The target is a helix-turn-helix transcriptional regulator from Microcoleus: MNQEVRDLYEMSLAEIREYRGFSRRELSLQLTGKVSEDTLYSIEKRKQKPRVDTAIAICTALNISLKQFCHSIGLDVSGLVDDYVPPRDS

The starting design is a 65-residue minibinder: SEKEKRFLFFKKLRKIIKEILKLEKSASKETREEIDKLIQEARISYSEEKIIENLKKIKKILEKN

A model of the two together, with the target as the first chain:
């Protein structure tokens, strides 16, 4: 684990997007228009919960886990394990 | 691996999009509306090759601005 993972953990979705260097327009284009700028704004402001396929697309574009995504929009993830990552040397 | 292929595609896509965004800054309202139409039409077509082709088409429209 590194400092980037710790810094991302406390960020909102908008902060993560900006940290990755995306405007909302750029991210919408990266998602090939499947998620509009207005939809991204609503999700970031927690006015709308995304469909699962939308969440996966955003996570893929931002290179974050689904757990981090859910935390960034205010969902309680305390009962979730980390994403499936096999132990490196154990 | 599929993860590596996805990252390479994502990286190529982001590069083209950054070029589009630079050109878009000086685009007329009419040109931006044309581009938004092309983006909406592209949402129906999902091959990686078709997506890149559509973005290159958008870039060419902006370059003629």
């Amino acid at each position: 684990m590194n400092q980037e993972v710790r810094d991302l953990y406390e960020m909102s979705l908008a902060e993560i997007r900006e940290y990755r260097g995306f405007s909302r327009r750029e991210l919408s284009l990266q998602l090939t228009g499947k998620v509009s700028e207005d939809t991204l704004y609503s999700i970031e402001k927690r006015k709308q919960k995304p469909r699962v396929d939308t969440a996966i697309a955003i996570c893929t574009a931002l290179n974050i886990s689904l757990k981090q995504f859910c935390h960034s929009i205010g969902l309680d993830v305390s009962g979730l394990v980390d994403d499936y990552v096999p132990p490196r040397d154990s | 691996s599929e993860k590596e292929k996805r990252f390479l595609f994502f990286k190529k896509l982001r590069k083209i999009i950054k070029e589009i965004l630079k050109l878009e800054k000086s685009a007329s309202k009419e040109t931006r509306e044309e581009i938004d139409k092309l983006i909406q039409e592209a949402r129906i077509s999902y091959s990686e090759e078709k997506i890149i082709e559509n973005l290159k088409k958008i870039k060419k429209i902006l370059e003629k601005n």

The site on the target combines helical residues (R20, R25, E26, L29, Q30 and A61) with loop residues (G21, F22, T32, G33 and K34), a mix of charged, polar and hydrophobic groups. Every structure and every change in binding described here is predicted, with nothing measured.

Each trial makes one or more swaps in the baseline, the best design so far. The first baseline is the starting design, which has no reliable placement on the target.

## Trial 1: R14Y

Tyrosine replaces R14 in the binder's first helix, where no contacts can yet be assigned. The variant ranks lower and is dropped. It has no dependable pose either, so contacts cannot explain the loss.

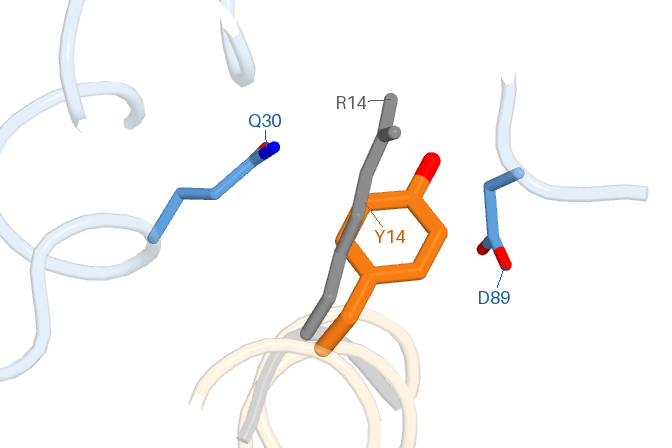
R14Y near target Q30 and D89, with the old binder laid onto the new pose, the old side chain gray, the new one orange and target residues blue. Dashes in these pictures mark polar contacts in a single prediction; only those that persist from model to model count as bonds in the text.

## Trial 2: L13Y and L21N

Two first-helix leucines with no known partners become tyrosine and asparagine. The pair is predicted to be deleterious, and the baseline stays. Placement remains uncertain, and neither swap can be singled out.

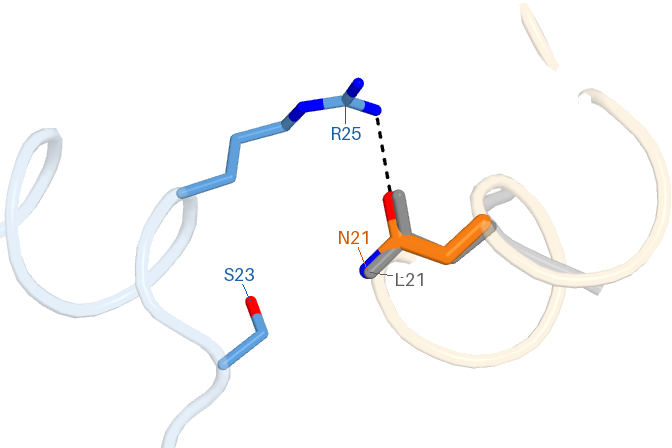
L21N near target S23 and R25, with the old binder laid onto the new pose.

## Trial 3: L13Q and I39A

Glutamine replaces L13, and alanine replaces I39 in the binder's second helix; neither old residue has assignable contacts. The ranking is about the same, so neither swap is kept. Both could be neutral here, or their effects could cancel.

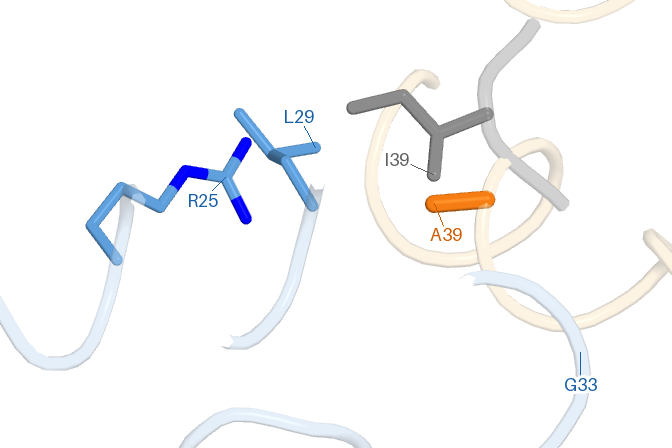
I39A with target R25, L29 and G33.

## Trial 4: L21V

Binder L21, still without a known partner, shortens to valine. This design ranks higher and becomes the baseline. The binder now has a well-defined pose, with V21 resting against target E26. A smaller hydrophobic side chain may let the first helix settle closer to the target.

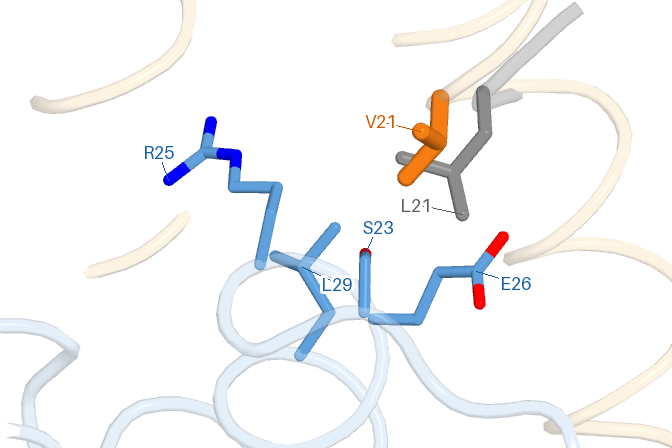
L21V with target S23, R25, E26 and L29.

## Trial 5: F10R and V21L

Binder F10, which touches target T60 and hydrogen-bonds through its backbone to Q30, becomes arginine. V21, against target E26, returns to leucine. The result is expected to be a much weaker binder and is discarded. The defined pose disappears, as undoing the valine might suggest, though F10R may contribute.

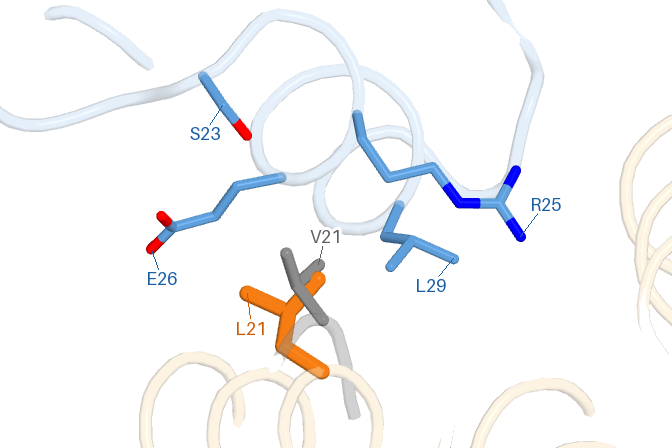
V21L with target S23, R25, E26 and L29.

## Trial 6: F10R and I17Y

The same F10 swap is paired with tyrosine at I17, a first-helix residue nestled among target E26, L29 and Q30. The modelled interface deteriorates sharply, and the baseline holds. No clear pose remains. Tyrosine may be too bulky here, or arginine may be a poor substitute for the ring at position 10.

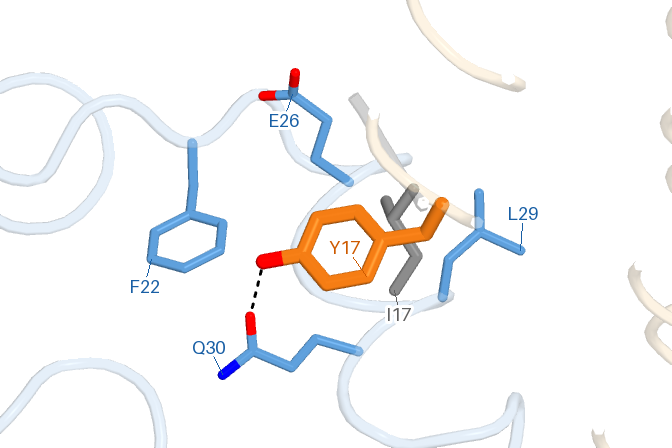
I17Y with target F22, E26, L29 and Q30.

## Trial 7: R14K and R43E

Binder R14 hydrogen-bonds to the backbone of target R20, lies against F22 and uses its own backbone to bond with Q30. Binder R43, in the second helix, touches target G33 and K34. Swapping them for lysine and glutamate ranks lower, so both arginines stay. The pose becomes uncertain. Lysine lacks arginine's flat hydrogen-bonding tip, which may matter, but the charge reversal at 43 could also be responsible.

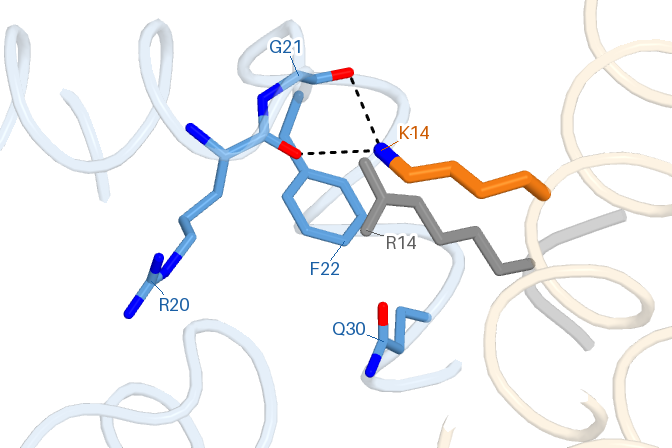
R14K with target R20, G21, F22 and Q30.

## Trial 8: R14E

Now R14 alone changes, putting glutamate at the position that meets target R20, F22 and Q30. The swap is predicted to be strongly deleterious and is rejected. The binder can no longer be placed reliably. Glutamate cannot donate a hydrogen bond to a backbone carbonyl, and the three replacements tried suggest that arginine's reach, shape and donor groups matter together.

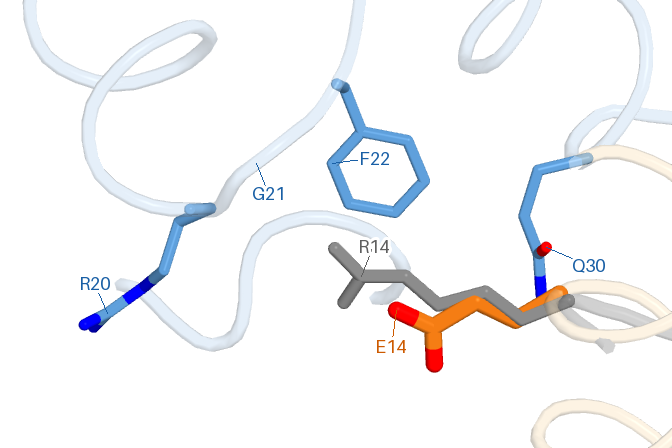
R14E near target R20, G21, F22 and Q30, with the variant laid onto the earlier pose.

## Trial 9: D36N

Binder D36, in the second helix, forms a salt bridge with target R25 and is swapped for its uncharged counterpart, asparagine. The predicted effect is neutral, and D36 stays. N36 hydrogen-bonds to the same arginine, so a negative charge seems dispensable here.

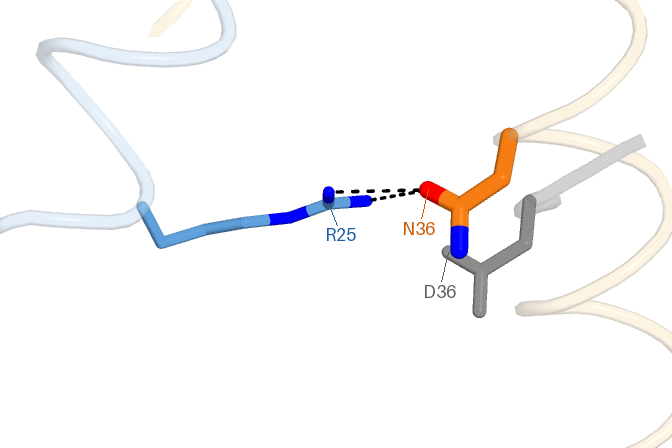
D36N with target R25.

## Trial 10: K18L and D36P

Leucine replaces first-helix K18, which bonds to the backbone of target G21 and forms a salt bridge with E26. Proline replaces D36, the partner of target R25. The design ranks far lower and is set aside. It has no trustworthy pose. Both swaps remove polar groups, and proline may also distort the second helix.

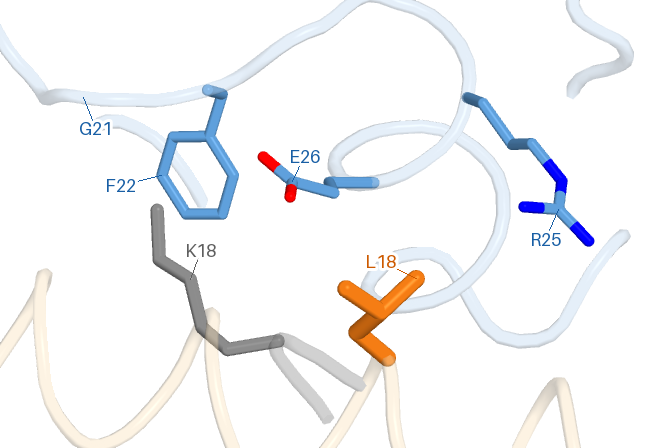
K18L with target G21, F22, R25 and E26.

## Trial 11: V21P

Binder V21, in contact with target E26, becomes proline. Predicted binding weakens greatly, so valine remains. The pose is lost, plausibly because proline lacks the backbone hydrogen that a regular helix needs.

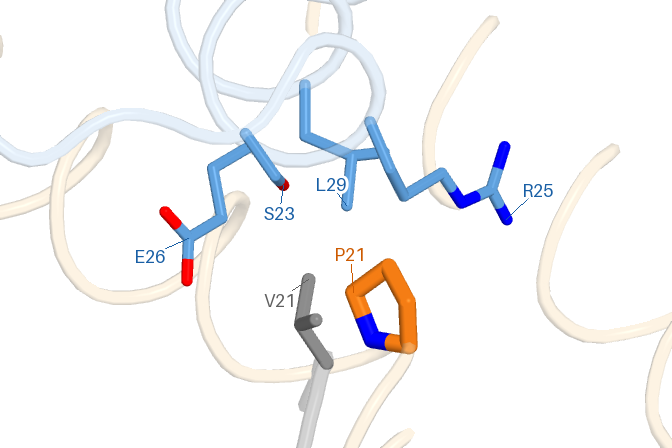
V21P near target S23, R25, E26 and L29, with the variant laid onto the earlier pose.

## Trial 12: K18Q, D36F and I39M

Glutamine replaces K18 beside target G21 and E26, phenylalanine replaces D36 beside target R25, and methionine replaces I39 against target L29. Together they are predicted to be highly deleterious, and none is kept. There is no reliable pose to inspect. Giving up two salt bridges at once may be costly, but so may the added bulk.

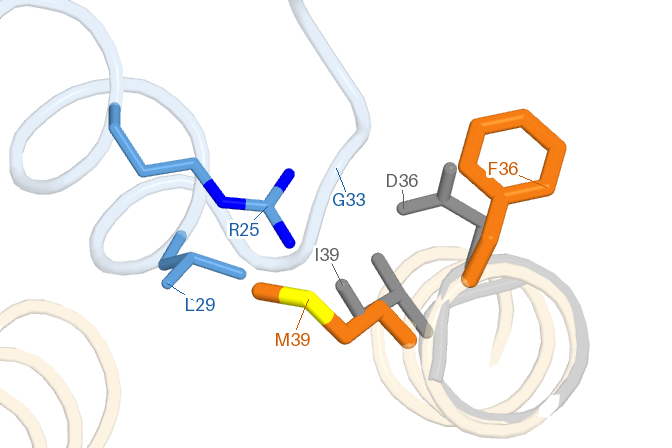
I39M and D36F near target R25, L29 and G33, with the variant laid onto the earlier pose.

## Trial 13: E24A

Binder E24, in the first helix, makes its own salt bridge with target R25. Trimming it to alanine gives what is expected to be a far weaker binder, and the baseline is unchanged. The placement becomes uncertain after this single swap, suggesting that the charge pair helps anchor the helix.

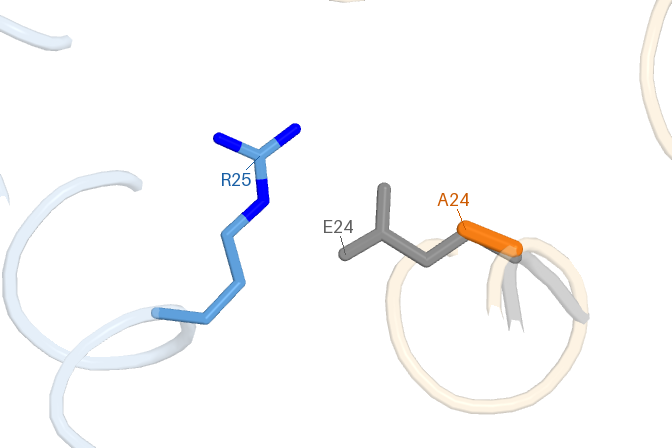
E24A near target R25, with the variant laid onto the earlier pose.

## Trial 14: L13Q

Binder L13, which leans on target Q30, becomes glutamine. The modelled interface improves, and the swap joins the baseline. Q13 keeps the packing and adds hydrogen bonds to both the side chain and backbone of Q30, which probably explains the gain. In trial 3 the same swap came with I39A and without V21, so its value appears to depend on context.

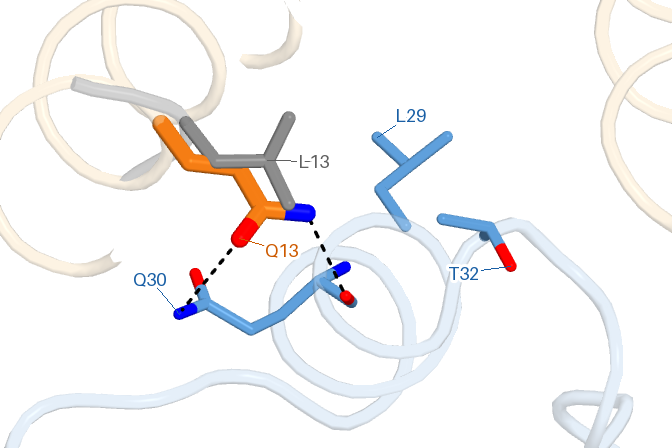
L13Q with target L29, Q30 and T32.

## Trial 15: A42I

Isoleucine replaces A42, a second-helix residue that only grazes target T32. This variant ranks much lower and is dropped. It has no settled pose, perhaps because isoleucine needs more room than the surrounding residues leave.

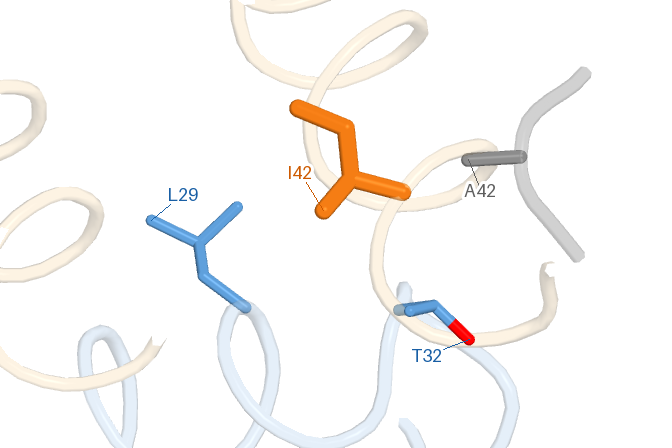
A42I near target L29 and T32, with the variant laid onto the earlier pose.

## Trial 16: K18R

Arginine takes the place of binder K18, which bonds to the backbone of target G21 and pairs with E26. The ranking is essentially unchanged, and lysine stays. R18 makes only glancing contact with E26, so lysine's particular bonds may not be essential, at least while the positive charge remains.

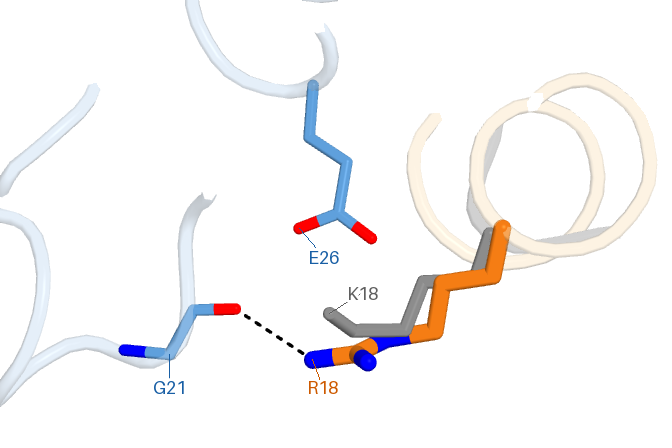
K18R with target G21 and E26.

## Trial 17: I17V, I39L and A42V

Binder I17, against target E26, L29 and Q30, shrinks to valine. I39, on target L29, becomes leucine, and A42, just reaching target T32, grows to valine. The combination is predicted to be beneficial, and all three carry forward.

V17 keeps E26 and L29, L39 only brushes R25 and L29, and V42 sits against T32. Elsewhere, the backbones of binder F10 and R14 regain hydrogen bonds to target Q30, and V21 picks up target R25. Redistributing bulk may seat the helices better, though no one swap can take the credit.

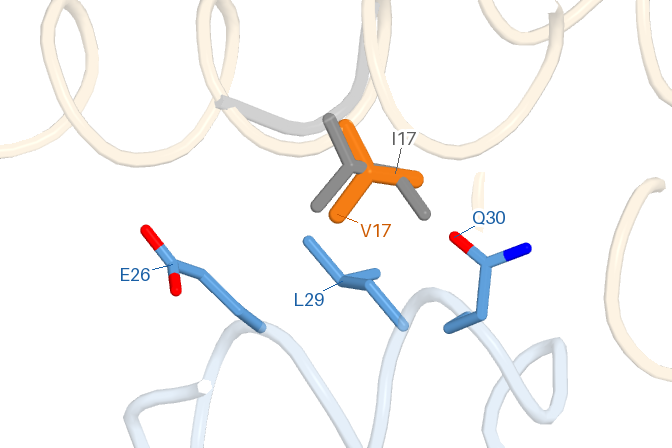
I17V with target E26, L29 and Q30.

## Trial 18: E24W

Tryptophan replaces binder E24, the salt-bridge partner of target R25. The modelled interface deteriorates, so glutamate is retained. W24 hardly reaches R25, and a new contact between binder I20 and target L29 apparently fails to compensate. As with alanine, the likely cost is the missing charge pair.

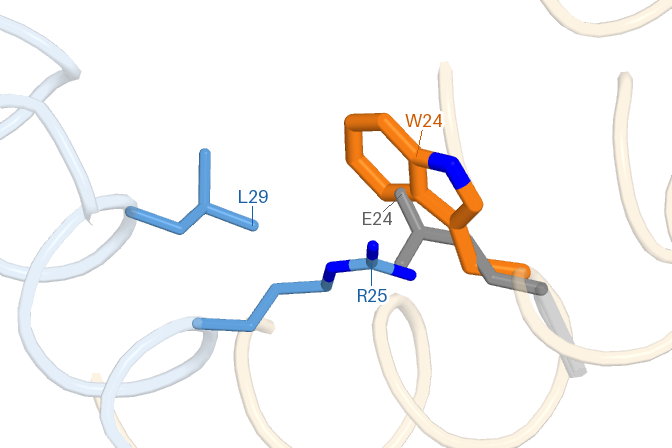
E24W with target R25 and L29.

## Trial 19: Q40E and I51N

Binder Q40, a second-helix residue with no consistent target contact, becomes glutamate. I51, in the third helix against target T32, becomes asparagine. The result is expected to be a stronger binder and takes over as the baseline.

E40 still has no regular partner, and N51 still touches T32. The gains lie elsewhere: binder I20 meets target L29, while the V42 backbone and Y46 both engage target K34. A small shift in seating could be responsible, but the swapped residues' own contacts do not explain it.

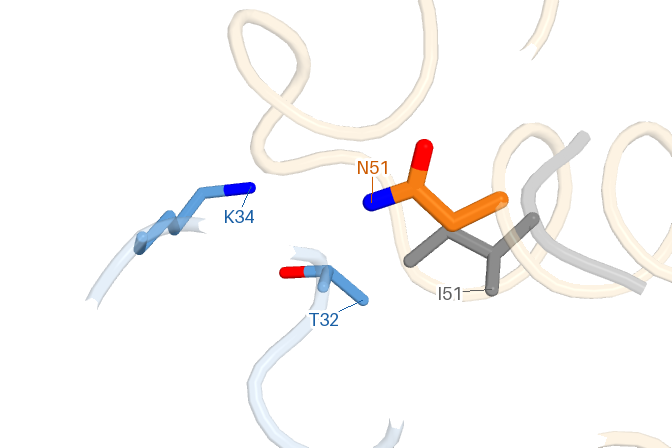
I51N with target T32 and K34.

## What this target wants

The best design comes from trial 19 and ranks far above the start, carrying L13Q, I17V, L21V, I39L, Q40E, A42V and I51N: SEKEKRFLFFKKQRKIVKEIVKLEKSASKETREEIDKLLEEVRISYSEEKNIENLKKIKKILEKN

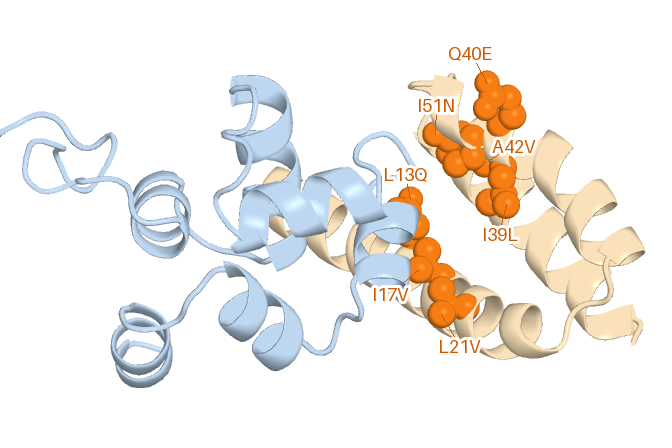
The final complex, with the target pale blue, the binder pale orange and side chains that differ from the start shown as orange spheres.

The predictions favor a first helix with compact hydrophobic residues at its center: V17, I20 and V21 together cover target R25, E26 and L29. Valine at 21 has the most direct support. Farther along, binder F10 lies against target Q30 and A61, though it is never tested alone.

Around that center, they favor matched polar side chains: glutamine at 13 for target Q30, arginine at 14 for F22 and the backbone of R20 and G21, and glutamate at 24 for R25. Position 18, beside target E26, accepts lysine or arginine.

The rest of the binder holds the target's T32 to K34 loop through V42, R43, S45, Y46 and N51, while L55 adds packing against target L29. Modest side chains at 42 and 51 appear to suit T32, although both arrive alongside other swaps.

The predictions argue against replacing R14, removing the acid at 24, and putting proline at 21 or isoleucine at 42. Arginine at 10, tyrosine at 17, and proline or phenylalanine at 36 are also suspect, but that evidence comes only from combined swaps.